Mutating a nanobody against a DUF3850 protein

The target was a DUF3850 domain-containing protein from Eubacteriales. Its site comprised the N-terminal strand, parts of other strands and the surrounding loops.

Target sequence: MKLHELKILPKFYEKVTSGEKRFEIRKDDRHFKVGDLIRLSEFDNDYTGRDCLFEIIYKLDGGNYGLEKGYCILSIKPYRTDTYLGLTR

Starting nanobody sequence: QVQLVESGGGLVQAGGSLRLSCAASGFTVSSNSMYWYRQAPGKEREWVAAIFIPRGSTEYADSVKGRFTISRDNAKNTVYLQMNSLKPEDTAVYYCYVYAEKEYWGQGTQVTVSA

All structures were computer-generated, and every effect on binding was predicted from them rather than measured. Residues are numbered sequentially along each chain, not by an antibody scheme.

In the starting model, the binder's Ser33, Tyr35, Tyr37 and Trp47 lined the target's N-terminal strand. Binder Phe52 in CDR2 lay across target Leu3, Glu5 and Arg39, while CDR3 reached target Lys2 and Arg30. Each trial was made on, and compared with, the best design so far, called the working design.

1. It would seem from the model that P54I+Y97V+E103Q left affinity for the target far lower. Binder Pro54 in CDR2 had rested against target Tyr47, while in CDR3 Tyr97 had grazed target Lys2 and Glu103 had formed a salt bridge with it. The variant could not be placed reliably. Losing proline's rigidity, an aromatic ring or the negative charge could each have contributed. The starting sequence remained the working design.

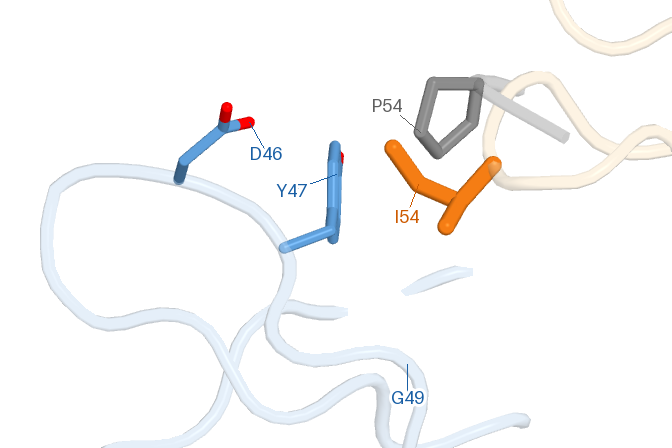
P54I is overlaid on the earlier pose near target Asp46, Tyr47 and Gly49, with the old side chain gray, the new one orange and target residues blue. Dashes in these pictures mark polar contacts in a single prediction; a bond that most other predictions lack is treated as absent in the text.

2. E101D — predicted call: no real difference. This CDR3 position made no lasting target contact with either acid, so shortening the side chain while keeping its charge plausibly mattered little. Binder Trp47 gained packing against target Met1 without evident benefit, and the mutation was not kept.

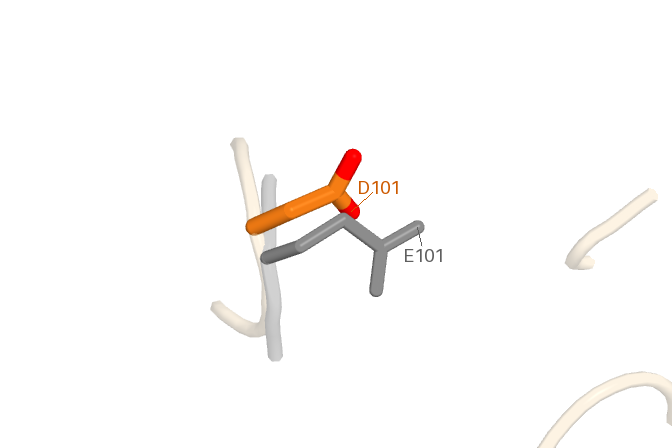
E101D is shown with no target residue close enough to draw.

3. Per the model, Y97Q probably lowered affinity for the target. Binder Tyr97 had only brushed target Lys2, and glutamine found no consistent partner. So light a contact explained little, although the ring may also have supported neighboring binder side chains. Tyrosine stayed.

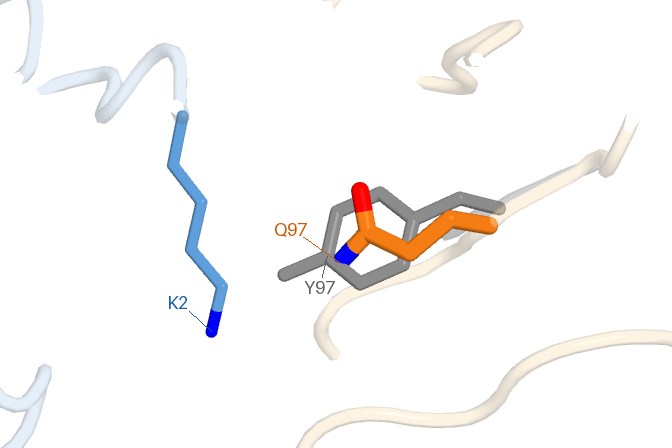
Y97Q is shown beside target Lys2.

4. It would seem that Y35T+Y97H+E103R left predicted affinity much lower. Binder Tyr35 in CDR1 had leaned on target Leu3, with Tyr97 and Glu103 at target Lys2. No dependable binding arrangement emerged afterward. Threonine may have been too short to cover the leucine, and arginine put a positive charge where an acid had paired with lysine. All three were discarded.

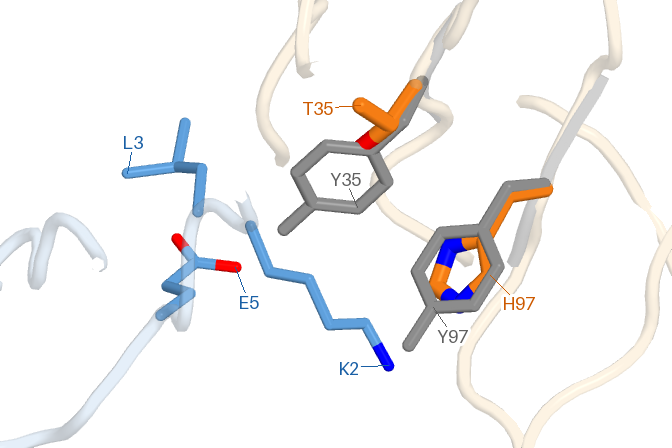
Y35T+Y97H is overlaid on the earlier pose near target Lys2, Leu3 and Glu5.

5. Y97E — predicted call: better. Binder Glu97 gave up tyrosine's faint contact with target Lys2 and made no steady replacement, so direct contacts did not explain the gain. Because the similarly sized but neutral glutamine had done worse, longer-range attraction to the lysine was a reasonable inference. Y97E entered the working design.

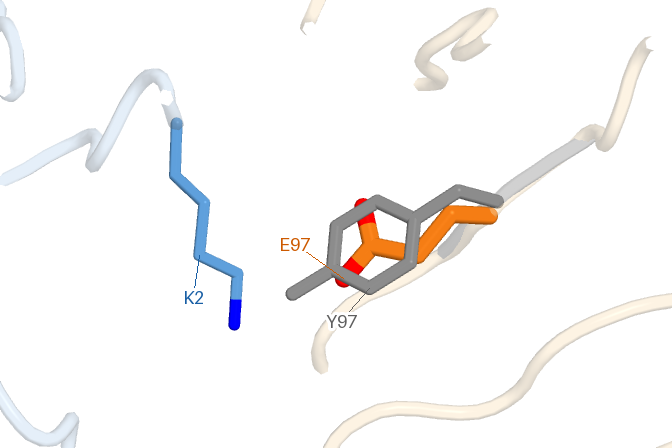
Y97E is shown beside target Lys2.

6. Per the model, M34N probably weakened binding. Neither methionine nor asparagine at this CDR1 position held a target contact. This side chain usually points into a nanobody's core, so a smaller polar one may have disturbed the adjacent binder residues Ser33 and Tyr35 in this sequence context. The working design was unchanged.

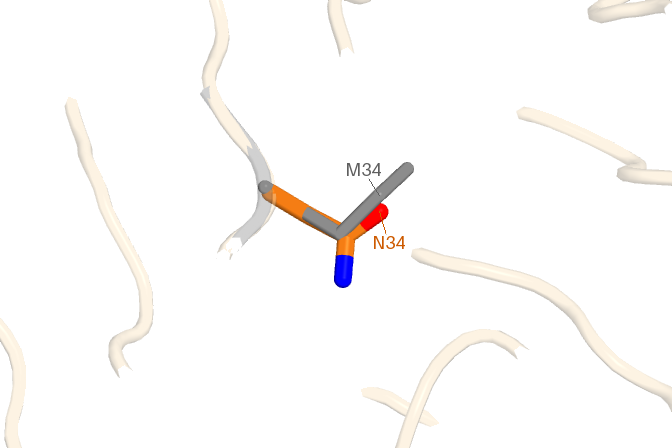
M34N is shown with no target residue within drawing range.

7. It would seem that F52Y left modelled affinity far lower. Binder Phe52 had nestled against target Leu3, Glu5 and Arg39, whereas the tyrosine variant had no trustworthy placement. Tyrosine adds only a hydroxyl, which suggested that the ring's tip had no room for it or no way to satisfy a polar group. Phenylalanine stayed.

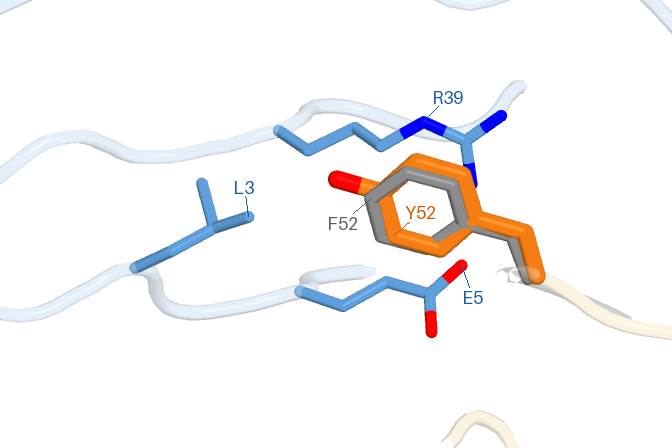
F52Y is overlaid on the earlier pose among target Leu3, Glu5 and Arg39.

8. P54E+R55K+T58S — predicted call: worse. In CDR2, Glu54 kept proline's contact with target Tyr47 and gained a salt bridge to target Arg39, but also approached the negatively charged target Asp51. Binder Lys55 lost arginine's light contacts with target residues 47 to 49, and position 58 remained unengaged. The binder shifted, and its Ile53 came off Tyr47. These costs may have outweighed the new salt bridge, and the set was dropped.

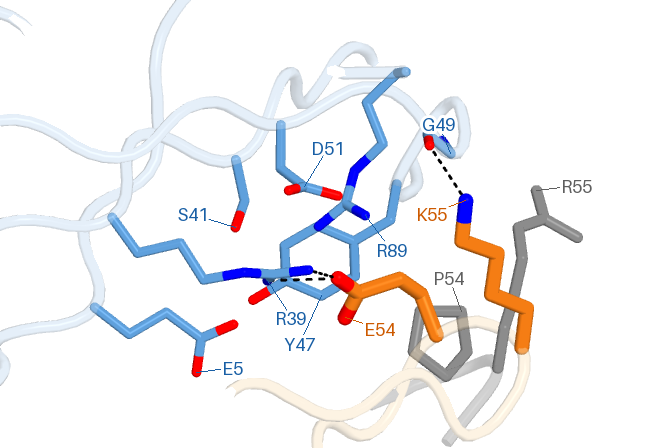
P54E+R55K is shown with target residues including Arg39, Tyr47, Gly49 and Asp51.

9. Per the model, S33R+Y35K+F52I probably lowered affinity sharply. Binder Ser33 had hydrogen-bonded to target Glu5, while Tyr35 and Phe52 had covered target Leu3. The variant yielded no convincing complex. Positive side chains might look suited to Glu5, but arginine is far bulkier than serine, and both aromatic rings disappeared at the same time. Nothing was kept.

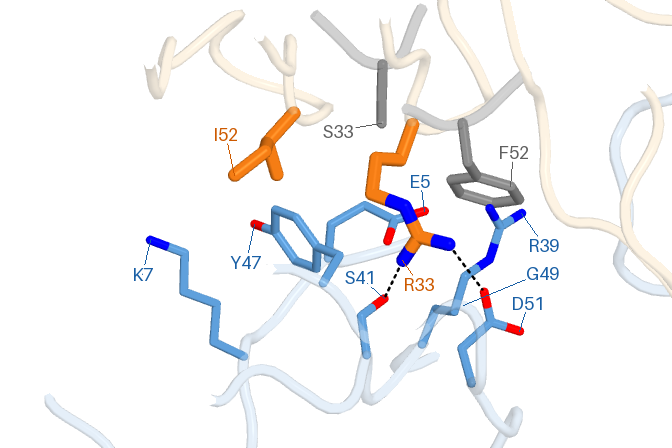
S33R+F52I is shown with target residues including Glu5, Lys7, Arg39 and Tyr47.

10. It would seem that F52L left computed affinity much lower. With leucine replacing the binder's ring against target Leu3, Glu5 and Arg39, the model could not settle on a placement. Hydrophobicity alone was apparently insufficient, and together with F52Y this pointed to a need for phenylalanine's flat shape and particular size. Phe52 was retained.

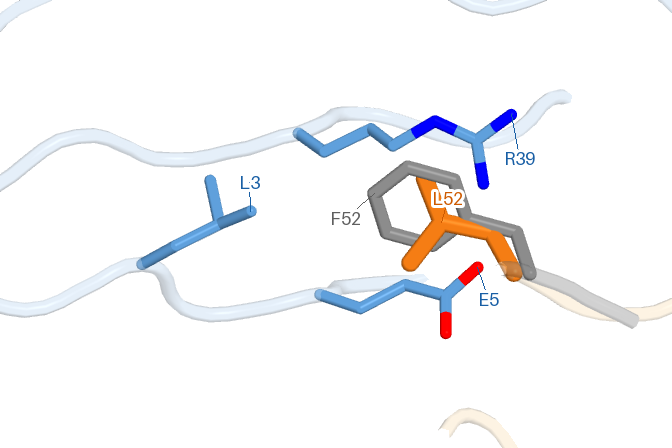
F52L is overlaid on the earlier pose among target Leu3, Glu5 and Arg39.

11. Y35T+F52L+Y99E — predicted call: far worse. This removed both binder rings over target Leu3 and the CDR3 ring against target Arg30, leaving the binding geometry uncertain. Glutamate could in principle pair with that arginine, but no rescue was evident. Since F52L had been very costly alone, the trial said little about its companions, and none was adopted.

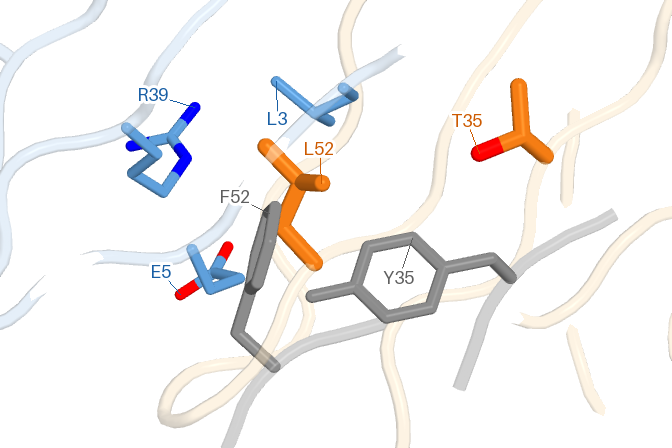
Y35T+F52L is shown with target Leu3, Glu5 and Arg39.

12. Per the model, Y35F probably did not alter affinity appreciably. Binder Phe35 sat against target Leu3 as tyrosine had, suggesting that the ring did most of this position's work in this design. A hydroxyl thus mattered little here, in contrast to position 52. The working design kept Tyr35.

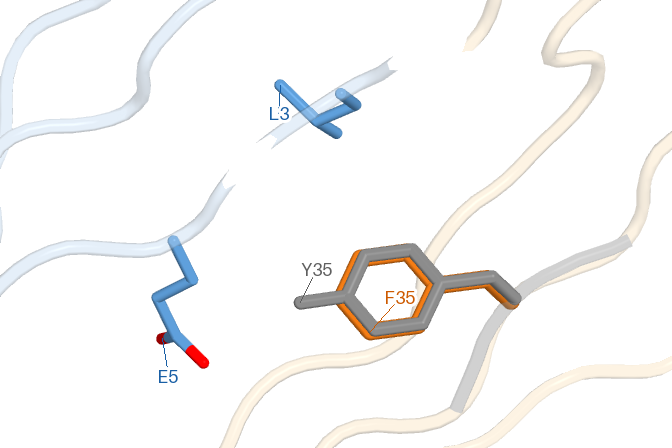
Y35F is shown beside target Leu3 and Glu5.

13. It would seem that M34N+I53P+E97Y left predicted affinity higher. Binder Pro53 preserved isoleucine's contact with target Tyr47, the restored Tyr97 skimmed target Arg30, and Asn34 stayed out of contact. Elsewhere, binder Tyr35 gained a hydrogen bond to the backbone of target Glu5, and Tyr99 gained packing and a hydrogen bond with target Asp29, although Glu103 lost its salt bridge to target Lys2. Proline may have stiffened CDR2 in a useful shape, but it was never tested alone. Earlier trials had favored Met34 and Glu97, so context may also have mattered. This became the working design.

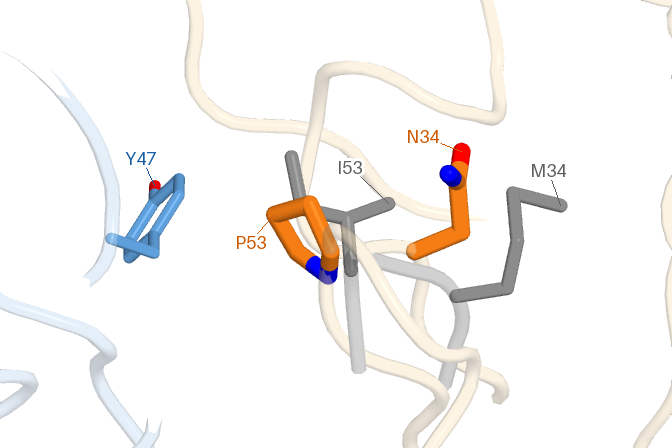
M34N+I53P is shown with target Tyr47.

14. N32T — predicted call: about the same. One small polar CDR1 residue replaced another, and neither engaged the target consistently, which fitted the neutral result. The mutation was set aside.

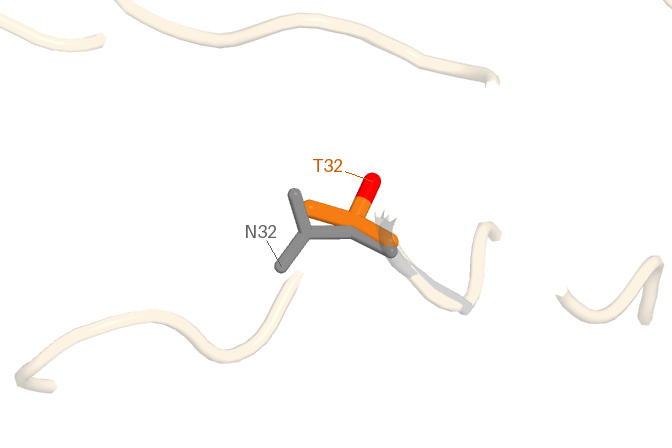
N32T is shown with no target residue near enough to appear.

15. Per the model, S33G+A50L+P54S+E103Q probably lowered affinity greatly. Binder Ser33 had hydrogen-bonded to target Glu5, Ala50 had just reached target Leu3, and Pro54 and Glu103 had rested on target Tyr47 and Arg30, respectively. No reliable complex was obtained. Glycine and serine may have loosened the loops, leucine may have crowded Leu3, and glutamine removed a charge beside arginine. These effects could not be separated, and the set was rejected.

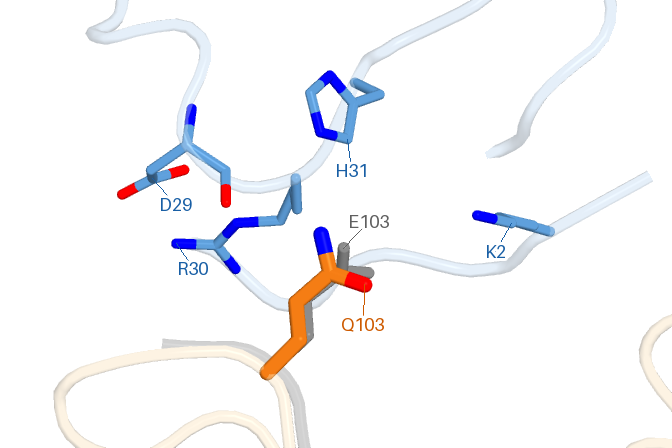
E103Q is overlaid on the earlier pose near target Lys2, Asp29, Arg30 and His31.

16. It would seem that R55H+Y99G+E103K left modelled affinity far lower. Binder Arg55 had only grazed target Gly49, but Tyr99 had engaged target Asp29 and Arg30, and Glu103 had also lain against Arg30. The variant's position on the target was unresolved. Glycine removed the ring's packing surface and lysine brought a like charge toward the arginine, either of which could have hurt. The working design stood.

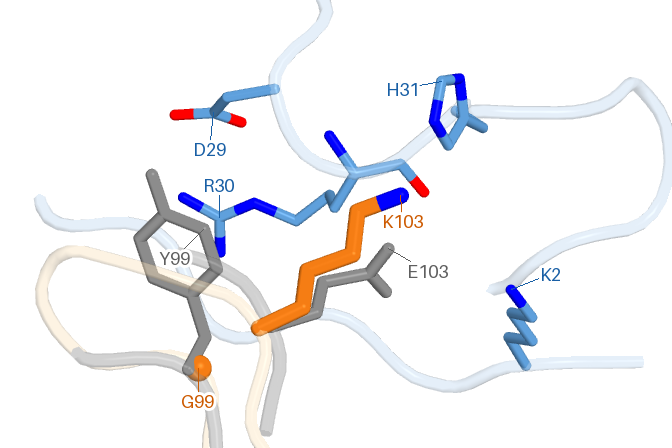
Y99G+E103K is overlaid on the earlier pose near target Lys2, Asp29, Arg30 and His31.

17. N32T+Y99F+A100E+E101D — predicted call: better. Binder Phe99 gave up the hydrogen bond to target Asp29 but still lay against Asp29 and Arg30. Binder positions 32, 100 and 101 had no lasting contacts before or after, while Glu103 regained its salt bridge to target Lys2. N32T and E101D had each been neutral in earlier designs, hinting at a role for the less polar ring or the added negative charge, though neither was isolated. All four entered the working design.

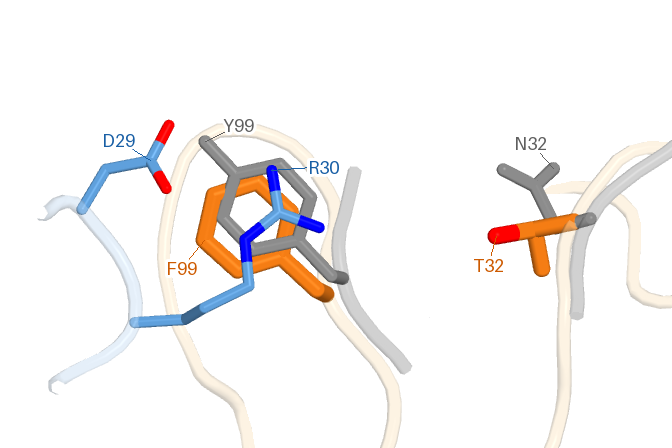
N32T+Y99F is shown with target Asp29 and Arg30.

18. Per the model, F52E probably weakened binding severely. Binder Phe52 had been lying against target Glu5 and Arg39, and the glutamate variant found no credible fit. An acid might have paired with the arginine, but it sacrificed the ring and risked repulsion from Glu5. Phenylalanine again stayed.

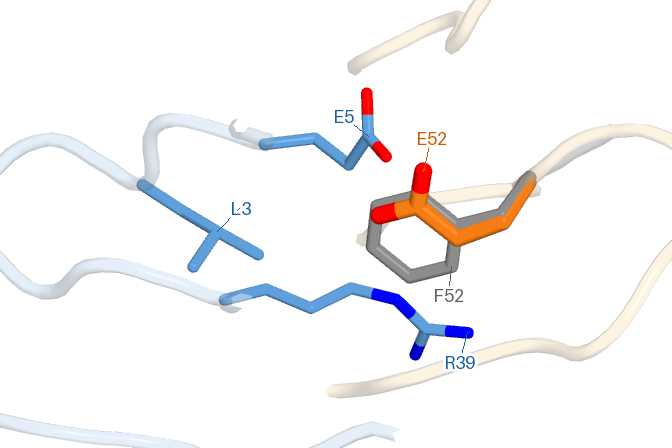
F52E is overlaid on the earlier pose among target Leu3, Glu5 and Arg39.

19. It would seem that S33H+Y35F+E103W left predicted affinity much lower. Binder Ser33 had lightly touched target Glu5, and Tyr35 had covered target Leu3 while bonding to the Glu5 backbone. Binder Glu103 had made a salt bridge to target Lys2, rested on Arg30 and hydrogen-bonded to His31. The variant could not be positioned with confidence. Bulky, uncharged tryptophan was a plausible cause, but histidine also added bulk, and the once-neutral Y35F now removed a hydrogen bond. None was carried forward.

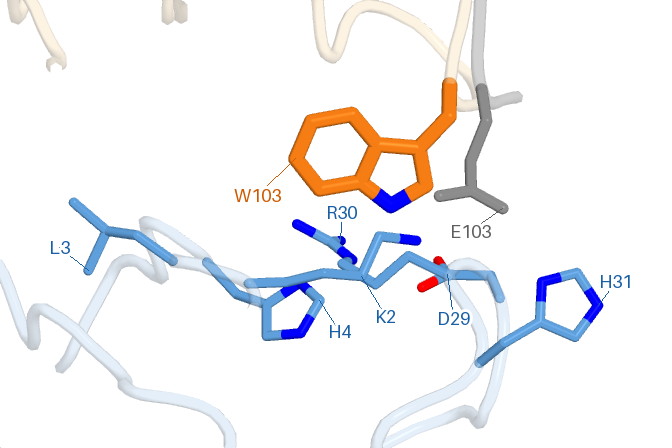
E103W is overlaid on the earlier pose near target residues including Lys2, Arg30 and His31.

The best design overall came from trial 17 and differed from the start by N32T+M34N+I53P+Y99F+A100E+E101D. It was predicted to bind far better than the starting nanobody, and its interface was modelled with confidence.

Final sequence: QVQLVESGGGLVQAGGSLRLSCAASGFTVSSTSNYWYRQAPGKEREWVAAIFPPRGSTEYADSVKGRFTISRDNAKNTVYLQMNSLKPEDTAVYYCYVFEDKEYWGQGTQVTVSA

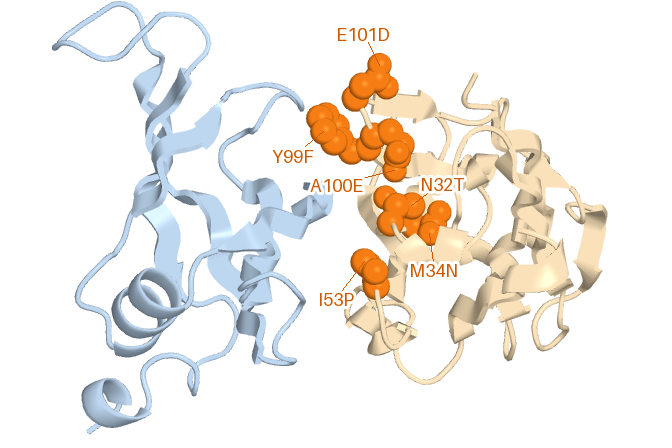
The whole final complex is shown with the target pale blue, the binder pale orange and side chains that differ from the start as orange spheres.

Against this target, the predictions favored phenylalanine at binder position 52 most clearly. It lay against target Glu5 and Arg39, and tyrosine, leucine and glutamate each fared far worse. Position 35 accepted either tyrosine or phenylalanine over target Leu3, though tyrosine also bonded to the target backbone in the final model. Binder Tyr37 and Trp47 held the N-terminal strand, Ser57 bonded to target Arg39, and Glu59 paired with target Arg80, but none of these was varied.

On the less direct evidence of combined mutations, the predictions favored a small serine at binder position 33, prolines at 53 and 54 against target Tyr47, an aromatic ring at 99 against target Asp29 and Arg30, and glutamate at 103 among target Lys2, Arg30 and His31. Added negative charge in CDR3 accompanied gains even without steady contact. The changes to avoid were trading the rings at 35, 52 and 99 for small or charged side chains, and neutralizing or reversing the charge at 103.